# Fitting a nanobody to the CATRA-Associated Small Protein domain

A surface that sets acidic side chains right beside oily ones asks two things of a binder. The carboxylates need polar or charged partners to make up for the water they lose, while their hydrocarbon neighbours need nonpolar cover. This site on the CATRA-Associated Small Protein domain-containing protein from Pseudofrankia poses that problem, with a loop of glycine and proline alongside. All structures and binding effects here are computed, and confirming them would take experiments.

Target sequence: MGSSPVPADNREQALLTLSLARRWRLSAEQWDEVNKTLTELWKALRAGNPAAFAEAADDLLFFGPPREVTDVDGTVVEPAPGKIQERLNTLIHTLTDPSASLAPSDSRHPDRTKP

Starting nanobody: QVQLVESGGGSVQAGGSLRLSCAASGYIYSIKLMAWFRQAPGKGDERVAVINTNGGLINYADSVKGRFTISQDNAKNTVYLQMNSLKPEDTALYYCASRDPGSPNRKYVNWGQGTQVTVSS

Computed backbone of the complex, before any changes:
């Protein structure tokens, strides 16, 4: 029964969304929700649970901002806080390199990213 | 508050194509995600495709990737599912659902009645 690898198509779809999320501008509350979603994505990846991974990836889509910027009720938006940027980068690295460690978000190489 | 109405279902031979429509009405600016689900006889629900209506981000189920395409026409408040290379296994009731920003527990809160797709050998 053991864990199953998350299928390549699911990983590629999540990679696209995570890469775009690095440039999102969201409210602090929305970033908190994204952070919870990243946690679920990470858990599903480590557990080899494709269904949970797909569900978390769909949840991440929910937070994608509009393509065109429109003023909405004066809500303040901001780039991802540093901790969330690090988590995004760690997930992107892990999904890009299937041999990479599935350790929790304490990646030992976050500051070694090439240009 | 949002009503979703599917159309475009029908019968087709294997290898054929169909295009489903999900028309939204009512308080539609609240819609953030639209998804197509299907329920085959004797099976549970399967999420087929989902689109973020603001940014156009899309996810597909593995079983349909490369064959099905979700798209939207914001002027008509309609989401489409283009289904190509249909197989008998695609026979199901297809229905759409939407998620709003205020949706509790990140659940789909509006559901259509569905449109039947039957693919014969």
């Amino acid at each position: 029964m053991g864990s199953s690898p998350v299928p390549a198509d699911n990983r590629e779809q999540a990679l696209l969304t995570l890469s775009l999320a690095r440039r999102w501008r969201l409210s602090a509350e929305q970033w908190d929700e994204v952070n919870k979603t990243l946690t679920e994505l990470w858990k599903a990846l480590r557990a080899g649970n494709p269904a949970a991974f797909a569900e978390a990836a769909d949840d991440l889509l929910f937070f994608g901002p509009p393509r065109e910027v429109t003023d909405v009720d004066g809500t303040v938006v901001e780039p991802a806080p540093g901790k969330i940027q690090e988590r995004l980068n760690t997930l992107i690295h892990t999904l890009t390199d299937p041999s990479a460690s599935l350790a929790p978000s304490d990646s030992r190489h976050p500051d070694r990213t090439k240009p | 508050q949002v009503q979703l109405v599917e159309s475009g279902g029908g019968s087709v031979q294997a290898g054929g194509s169909l295009r489903l429509s999900c028309a939204a009405s009512g308080y539609i600016y609240s819609i953030k995600l639209m998804a197509w689900f299907r329920q085959a006889p004797g099976k549970g629900d399967e999420r087929v495709a989902v689109i973020n209506t603001n940014g156009g981000l899309i996810n597909y189920a593995d079983s349909v990737k490369g064959r099905f395409t979700i798209s939207q026409d914001n002027a008509k408040n309609t989401v489409y599912l283009q289904m190509n290379s249909l197989k008998p296994e695609d026979t199901a009731l297809y229905y759409c659902a939407s998620r709003d920003p205020g949706s509790p527990n990140r659940k789909y809160v509006n559901w259509g009645q569905g449109t039947q797709v039957t693919v014969s050998s």

Residues are numbered sequentially along each chain, not by an antibody scheme. In the starting model, the binder's CDR1 and CDR2 loops cover the target's Leu61 and Phe62. The binder's framework Arg47 pairs with target Asp58, and its CDR3 residues Arg99 and Arg106 pair with target Asp59. Every mutation is in the binder, and each variant is compared with the parent sequence, meaning the best design up to that point.

## CDR2 and CDR3 around the target's helices

Given arginine in place of Asn54, threonine in place of Gly55 and phenylalanine in place of Leu57, the variant is expected to fall far short of the parent sequence in binding. In the parent, these CDR2 residues have unequal roles: Leu57 rests on target Leu61, while Asn54 and Gly55 only graze the loop around target Pro65. The variant has no reliable modelled placement. All three positions grow, so crowding is plausible, but no single mutation can be blamed.

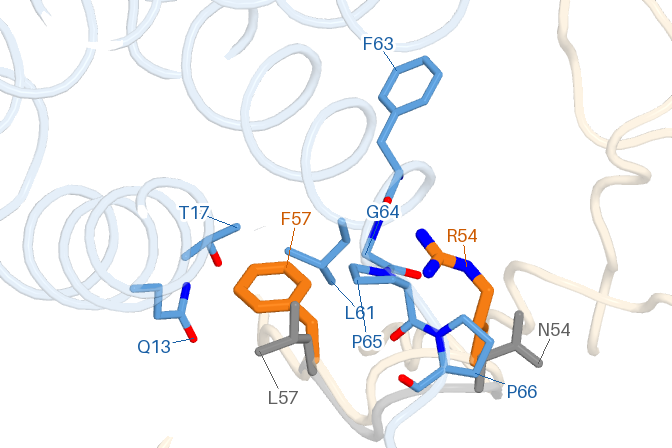
Phenylalanine in place of Leu57 and arginine in place of Asn54, overlaid on the parent's pose, with old side chains gray, new ones orange and target residues, including Leu61, Pro65 and Pro66, blue. Each close-up shows one of several predicted models, with close polar atoms joined by dashes; a bond that most other predictions lack is treated as absent in the text.

Carrying glycine in place of Leu57, serine in place of Asn59 and lysine in place of Arg99, the binder is predicted to be greatly impaired. Besides Leu57's contact, this puts at risk Asn59's hydrogen bond to target Asp58 and Arg99's salt bridge to target Asp59. No trustworthy complex emerges. Glycine has no side chain, and the other replacements may be too short to reach the old partners.

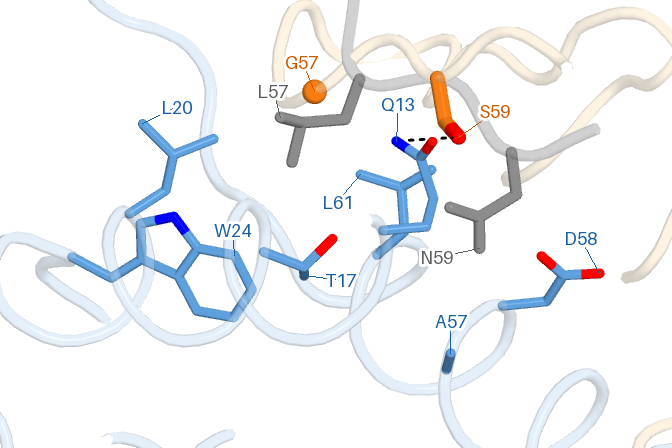
Serine in place of Asn59 and glycine in place of Leu57, with target Gln13, Asp58 and Leu61.

Basically, aspartate in place of Ser103 pushes predicted binding downward. Neither residue makes lasting contact with the target from this CDR3 position, so contacts do not explain the loss. One possibility is that extra negative charge is unwelcome near an acidic surface, even at a distance.

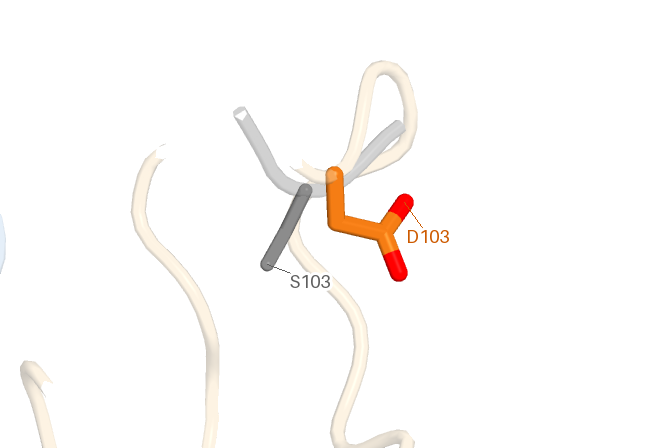
Aspartate in place of Ser103, with no target residue near enough to draw.

Given glutamine in place of Leu57, the variant is expected to bind less well than the parent sequence. Glutamine still lies against target Leu61, but its polar amide is probably a poorer partner for a hydrocarbon. Other binder residues shift too: Val50 moves from target Asp58 to Leu61, Asn59 leaves that leucine, and Arg106 loses its hydrogen bond to the backbone of target Glu33.

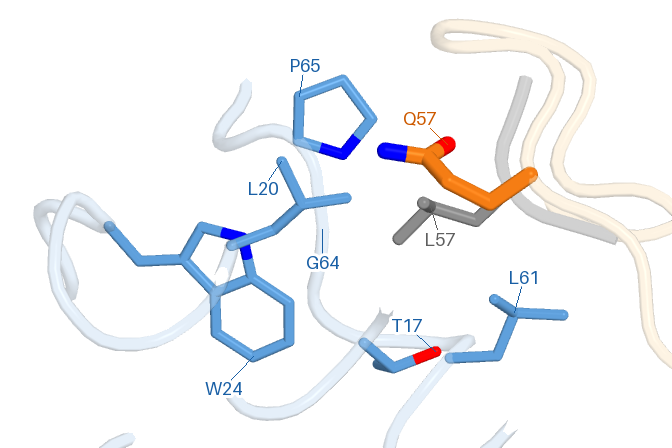
Glutamine in place of Leu57, with target Thr17, Leu20, Trp24 and Leu61.

Carrying glutamine in place of Asn54, isoleucine in place of Leu57 and valine in place of Ile58, the binder is much weaker in modelled binding. Gln54 settles on target Pro66, and Ile57 reaches target Leu20 as well as Leu61. Val58 stays peripheral, and the binder's Arg106 stops packing against target Asp59. These contacts hardly account for so large a drop, and the starting design remains the parent.

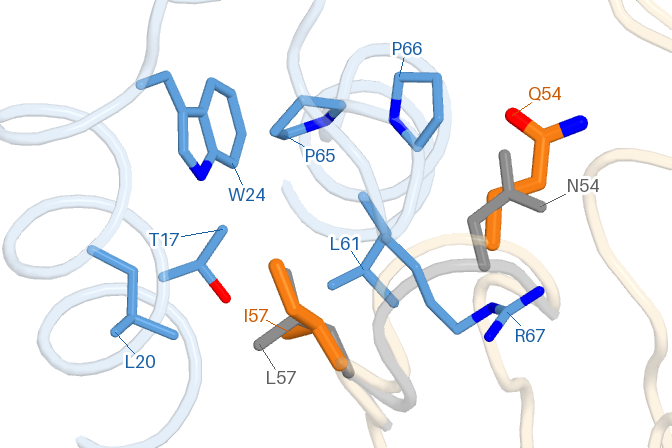
Isoleucine in place of Leu57 and glutamine in place of Asn54, with target Leu20, Leu61 and Pro66.

## Around the target's Leu61 and Phe62

Together, arginine in place of Lys32, isoleucine in place of Gly55 and alanine in place of Pro101 push predicted binding upward. In CDR1, Arg32 keeps lysine's contact with target Phe62 and adds a hydrogen bond to the backbone of target Gly64. Ile55 lies on that same glycine, whose lack of a side chain leaves the backbone accessible. Ala101 in CDR3, like the proline before it, only brushes target Phe62.

Elsewhere, the binder's Leu57 gains contact with target Leu16, Thr17 and Leu20, while its Val50 and Asn59 give up some packing. A closer fit to the loop and helix may explain the gain, though the credit cannot be divided. All three mutations enter the parent sequence.

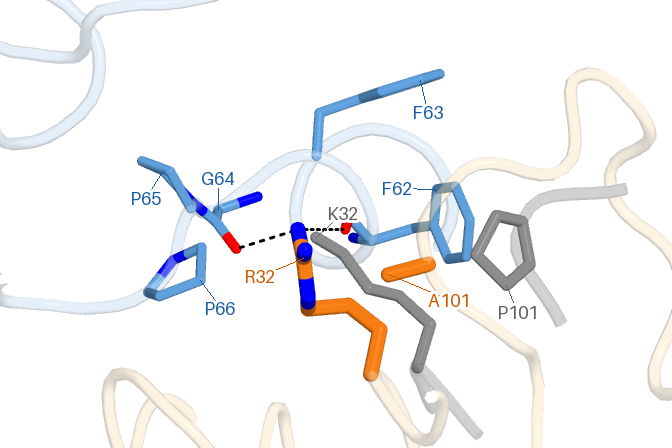
Arginine in place of Lys32 and alanine in place of Pro101, with the target stretch from Phe62 to Pro66.

Given methionine in place of Leu33, the variant is expected to fall far below this new parent in binding. Either side chain reaches from CDR1 to target Leu61 and Phe62, but in the variant the binder's Arg106 loses its salt bridge to target Asp59. That need not be the cause. Compact, branched leucine may simply fit this patch better than a longer, more flexible chain.

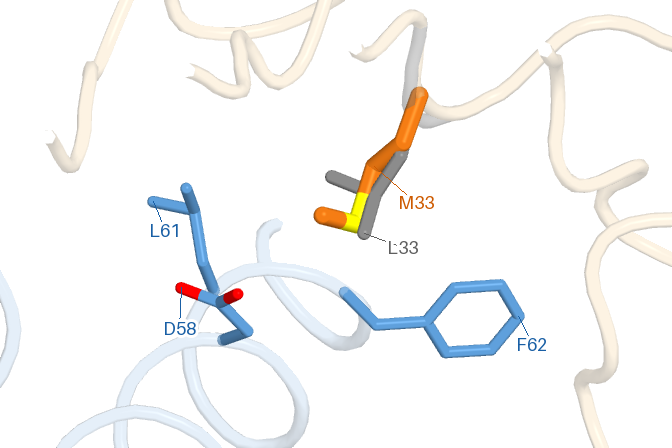
Methionine in place of Leu33, with target Asp58, Leu61 and Phe62.

Carrying threonine in place of Ile58, the binder is essentially unchanged in predicted binding. Both residues only skim target Gln13 and Leu61, so a hydroxyl at this CDR2 position probably has little to gain or disturb. The mutation is not kept.

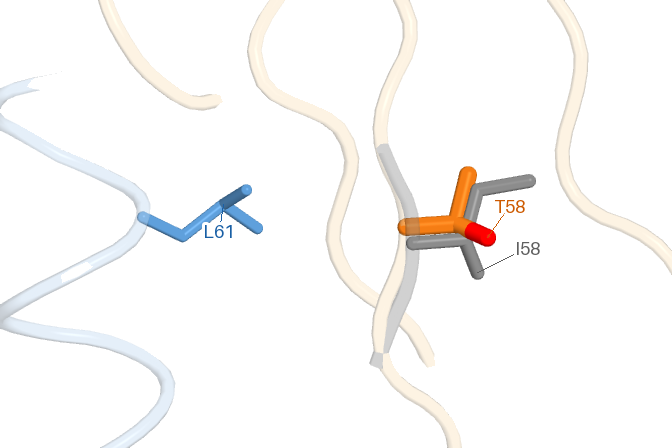
Threonine in place of Ile58, with target Leu61.

## CDR2 and the loop at target Gly64

Basically, leucine in place of Ile55 leaves computed binding about where it is. Leucine keeps the contact with target Gly64 and extends to target Trp24. The binder's Asn59 regains target Leu61, but its Asn52 loses a hydrogen bond to the Gly64 backbone. These changes may offset one another, and isoleucine stays.

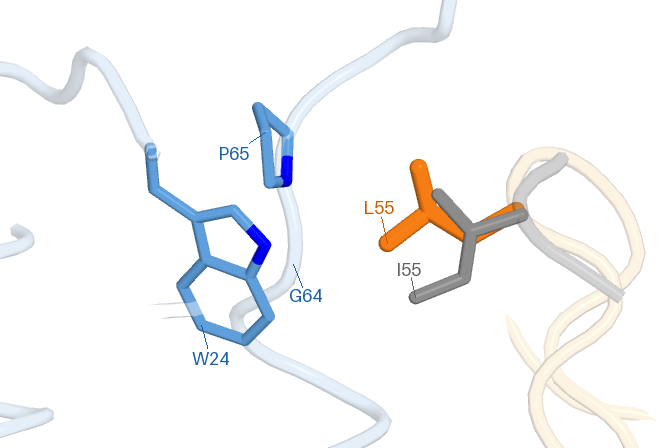
Leucine in place of Ile55, with target Trp24, Gly64 and Pro65.

Given isoleucine in place of Leu33, aspartate in place of Asn52 and proline in place of Ser103, the variant is expected to bind far more weakly than the parent sequence. In the parent, Leu33 covers target Leu61 and Phe62, Asn52 hydrogen-bonds to the target backbone at Leu61 and Gly64, and Ser103 scarcely meets Phe62. The variant cannot be placed with confidence. Branching, charge and loop stiffness all change at once, so this result alone cannot separate them.

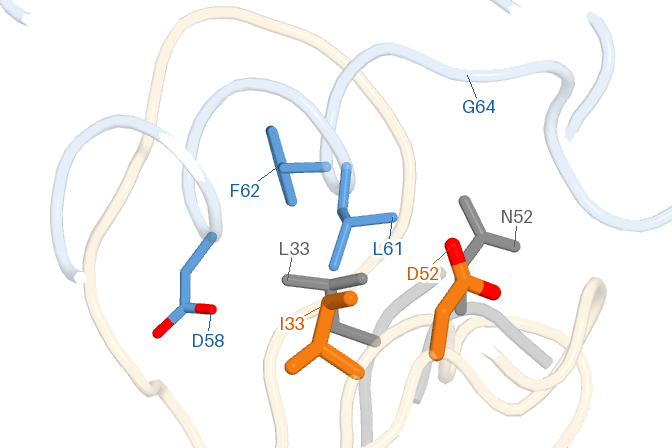
Isoleucine in place of Leu33 and aspartate in place of Asn52, with target Leu61, Phe62 and Gly64.

Carrying only aspartate in place of Asn52, the binder is severely impaired in predicted binding, again without a dependable pose. The two residues are nearly the same shape, but asparagine's amide can donate hydrogen bonds to backbone carbonyls and aspartate's carboxylate cannot. Losing that donor while bringing a charge against target Leu61 is the likely problem. This mutation could suffice to explain the previous result.

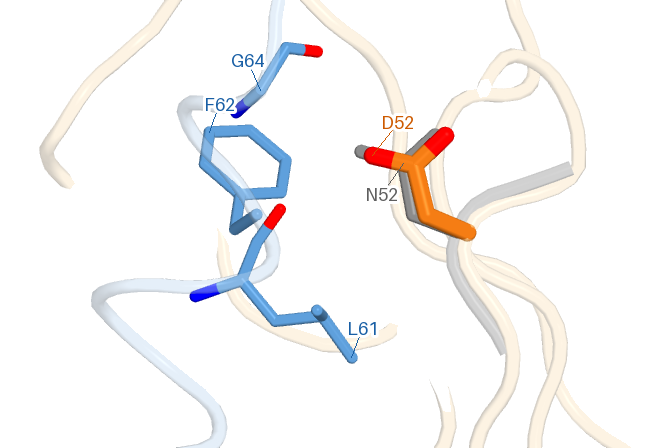
Aspartate in place of Asn52, overlaid on the parent's pose, with target Leu61, Phe62 and Gly64.

Lysine in place of Ile55 pushes modelled binding sharply downward. Isoleucine sits against target Gly64, whereas the lysine variant finds no convincing arrangement. A long, charged side chain may be costly here if it must shed water without gaining an acidic partner.

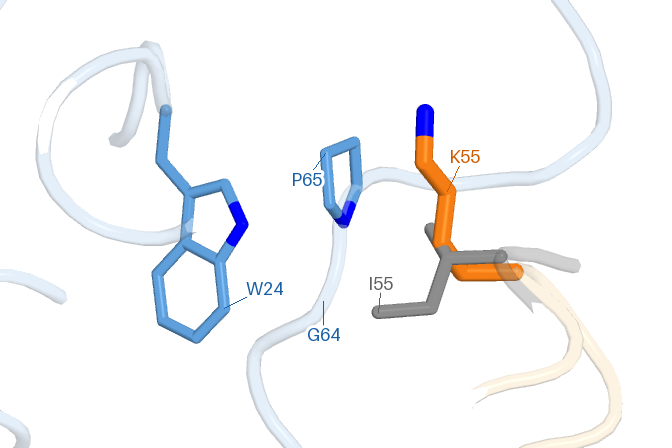
Lysine in place of Ile55, with target Trp24, Gly64 and Pro65.

Given valine in place of Arg32, glutamine in place of Asn54 and methionine in place of Asn59, the variant is expected to trail the parent sequence in binding by a wide margin. In the parent, Arg32 hydrogen-bonds to target Gly64, Asn54 leans on target Pro66, and Asn59 bonds to the target's Asp58 side chain and Ala57 backbone. Valine and methionine cannot donate those bonds, which may matter, but the variant's position is too uncertain to reveal new contacts.

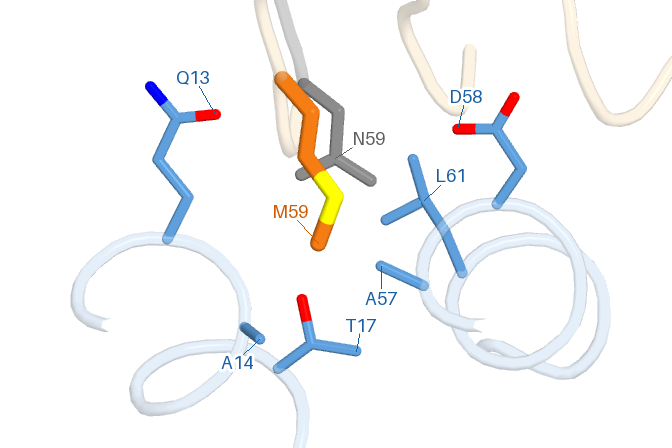
Methionine in place of Asn59, with target Gln13, Ala57, Asp58 and Leu61.

Carrying threonine in place of Ile55, the binder is predicted to bind about as well as the parent. Threonine, branched like isoleucine, still covers target Gly64, and its backbone hydrogen-bonds to target Arg67. The binder's Asn59 gains packing against target Gln13 and Leu61, while its Arg106 loses the salt bridge to target Asp59. Modest, uncharged polarity seems acceptable here, though isoleucine is retained.

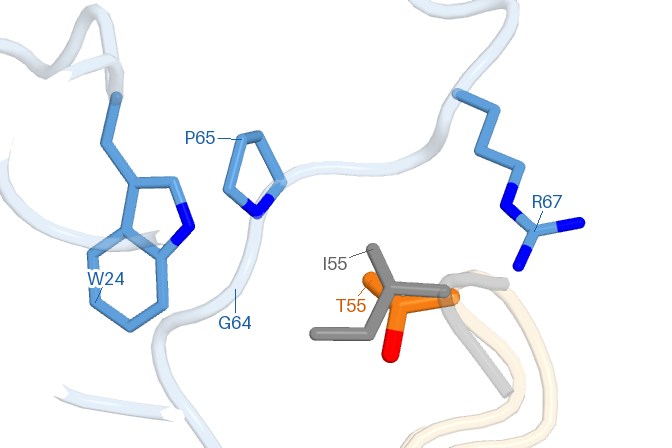
Threonine in place of Ile55, with target Trp24, Gly64, Pro65 and Arg67.

## The rim and the acidic patch

Basically, alanine in place of Ile58 pushes predicted binding upward. Isoleucine lightly touches target Gln13 and Leu61, and alanine retains only the faint Gln13 contact, while the binder's neighbouring Asn59 now packs against that glutamine. The benefit is probably indirect: a very small side chain may let CDR2 settle in a way that isoleucine and threonine do not. Alanine joins the parent sequence.

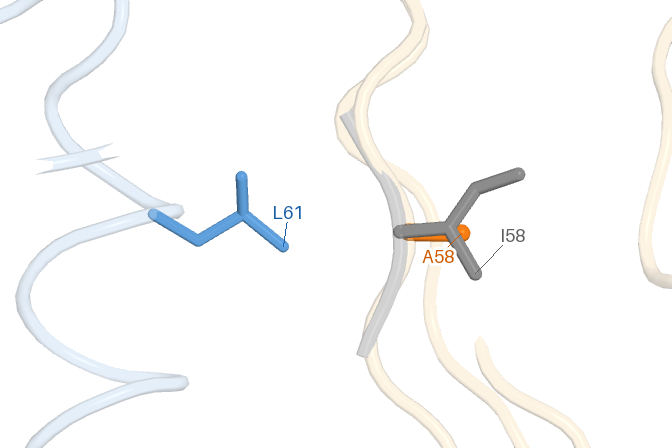
Alanine in place of Ile58, with target Leu61.

Given leucine in place of Asn54, valine in place of Asp100 and tyrosine in place of Arg106, the variant is expected to roughly equal the parent sequence in binding. Leu54 keeps the contact with target Pro66, and Val100 stays at the fringe of target Phe62. Tyr106 trades the salt bridge to target Asp59 for packing against target Glu33, Phe62 and Phe63. Aromatic contact may make up for the lost ion pair, and removing Asp100 preserves net charge. None of these mutations is kept.

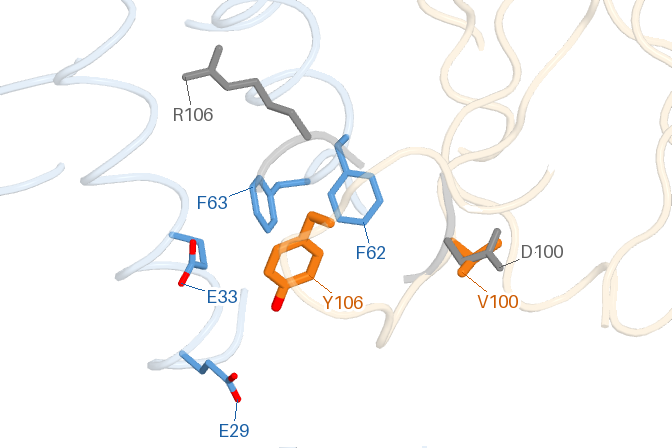
Tyrosine in place of Arg106 and valine in place of Asp100, with the parent overlaid on the variant's pose, beside target Glu33, Phe62 and Phe63.

Carrying lysine in place of Leu33, valine in place of Asn59 and asparagine in place of Arg106, the binder is heavily impaired in computed binding. No credible pose remains. In the parent's arrangement, lysine would bring charge onto target Leu61 and Phe62, valine could not hydrogen-bond to target Asp58, and asparagine could not form a salt bridge with target Asp59. Any of these could contribute.

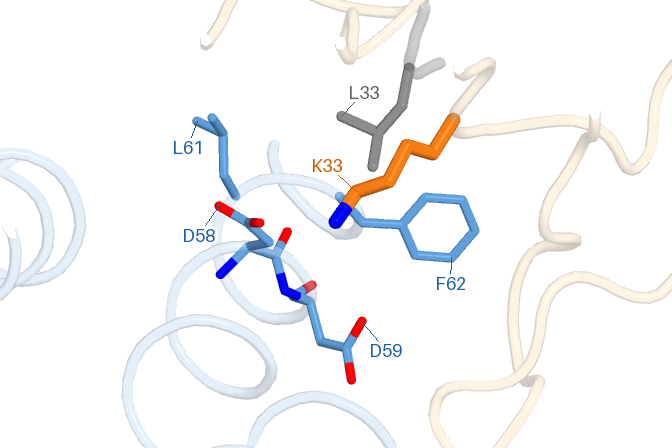
Lysine in place of Leu33, with target Asp58, Asp59, Leu61 and Phe62.

## The whole interface

The best design has arginine in place of Lys32, isoleucine in place of Gly55, and alanine in place of both Ile58 and Pro101. It is predicted to bind far better than the starting nanobody, with a confidently modelled interface.

Its sequence: QVQLVESGGGSVQAGGSLRLSCAASGYIYSIRLMAWFRQAPGKGDERVAVINTNIGLANYADSVKGRFTISQDNAKNTVYLQMNSLKPEDTALYYCASRDAGSPNRKYVNWGQGTQVTVSS

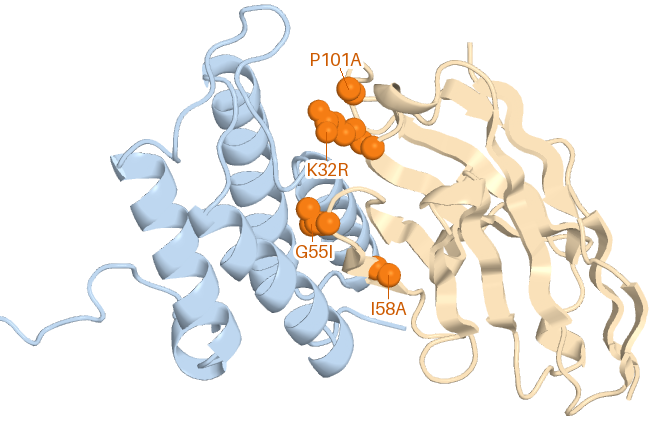
The final complex, with the target pale blue, the binder pale orange and side chains that differ from the start as orange spheres.

The predictions favor a closely fitted hydrophobic centre, with the binder's Leu33 on target Leu61 and Phe62, Arg32 alongside that phenylalanine, and Leu57 against target Leu16, Thr17 and Leu20. Around it they favor neutral hydrogen-bond donors: Asn52 for the target backbone at Leu61 and Gly64, and probably Asn59, never mutated alone, for target Asp58. The binder's Arg47 meets that same aspartate, and its Arg99 and Arg106 meet target Asp59, although Arg106 appears replaceable in some combinations. Framework Tyr60 and Lys65 extend the interface to target Gln13, Asp9 and Asn10.

At the rim, the models favor an uncharged residue at binder position 55, where isoleucine, leucine and threonine fare alike, and a small alanine at position 58. They disfavor aspartate at binder positions 52 and 103, lysine at 55, glutamine at 57, and even the mild-looking methionine at 33.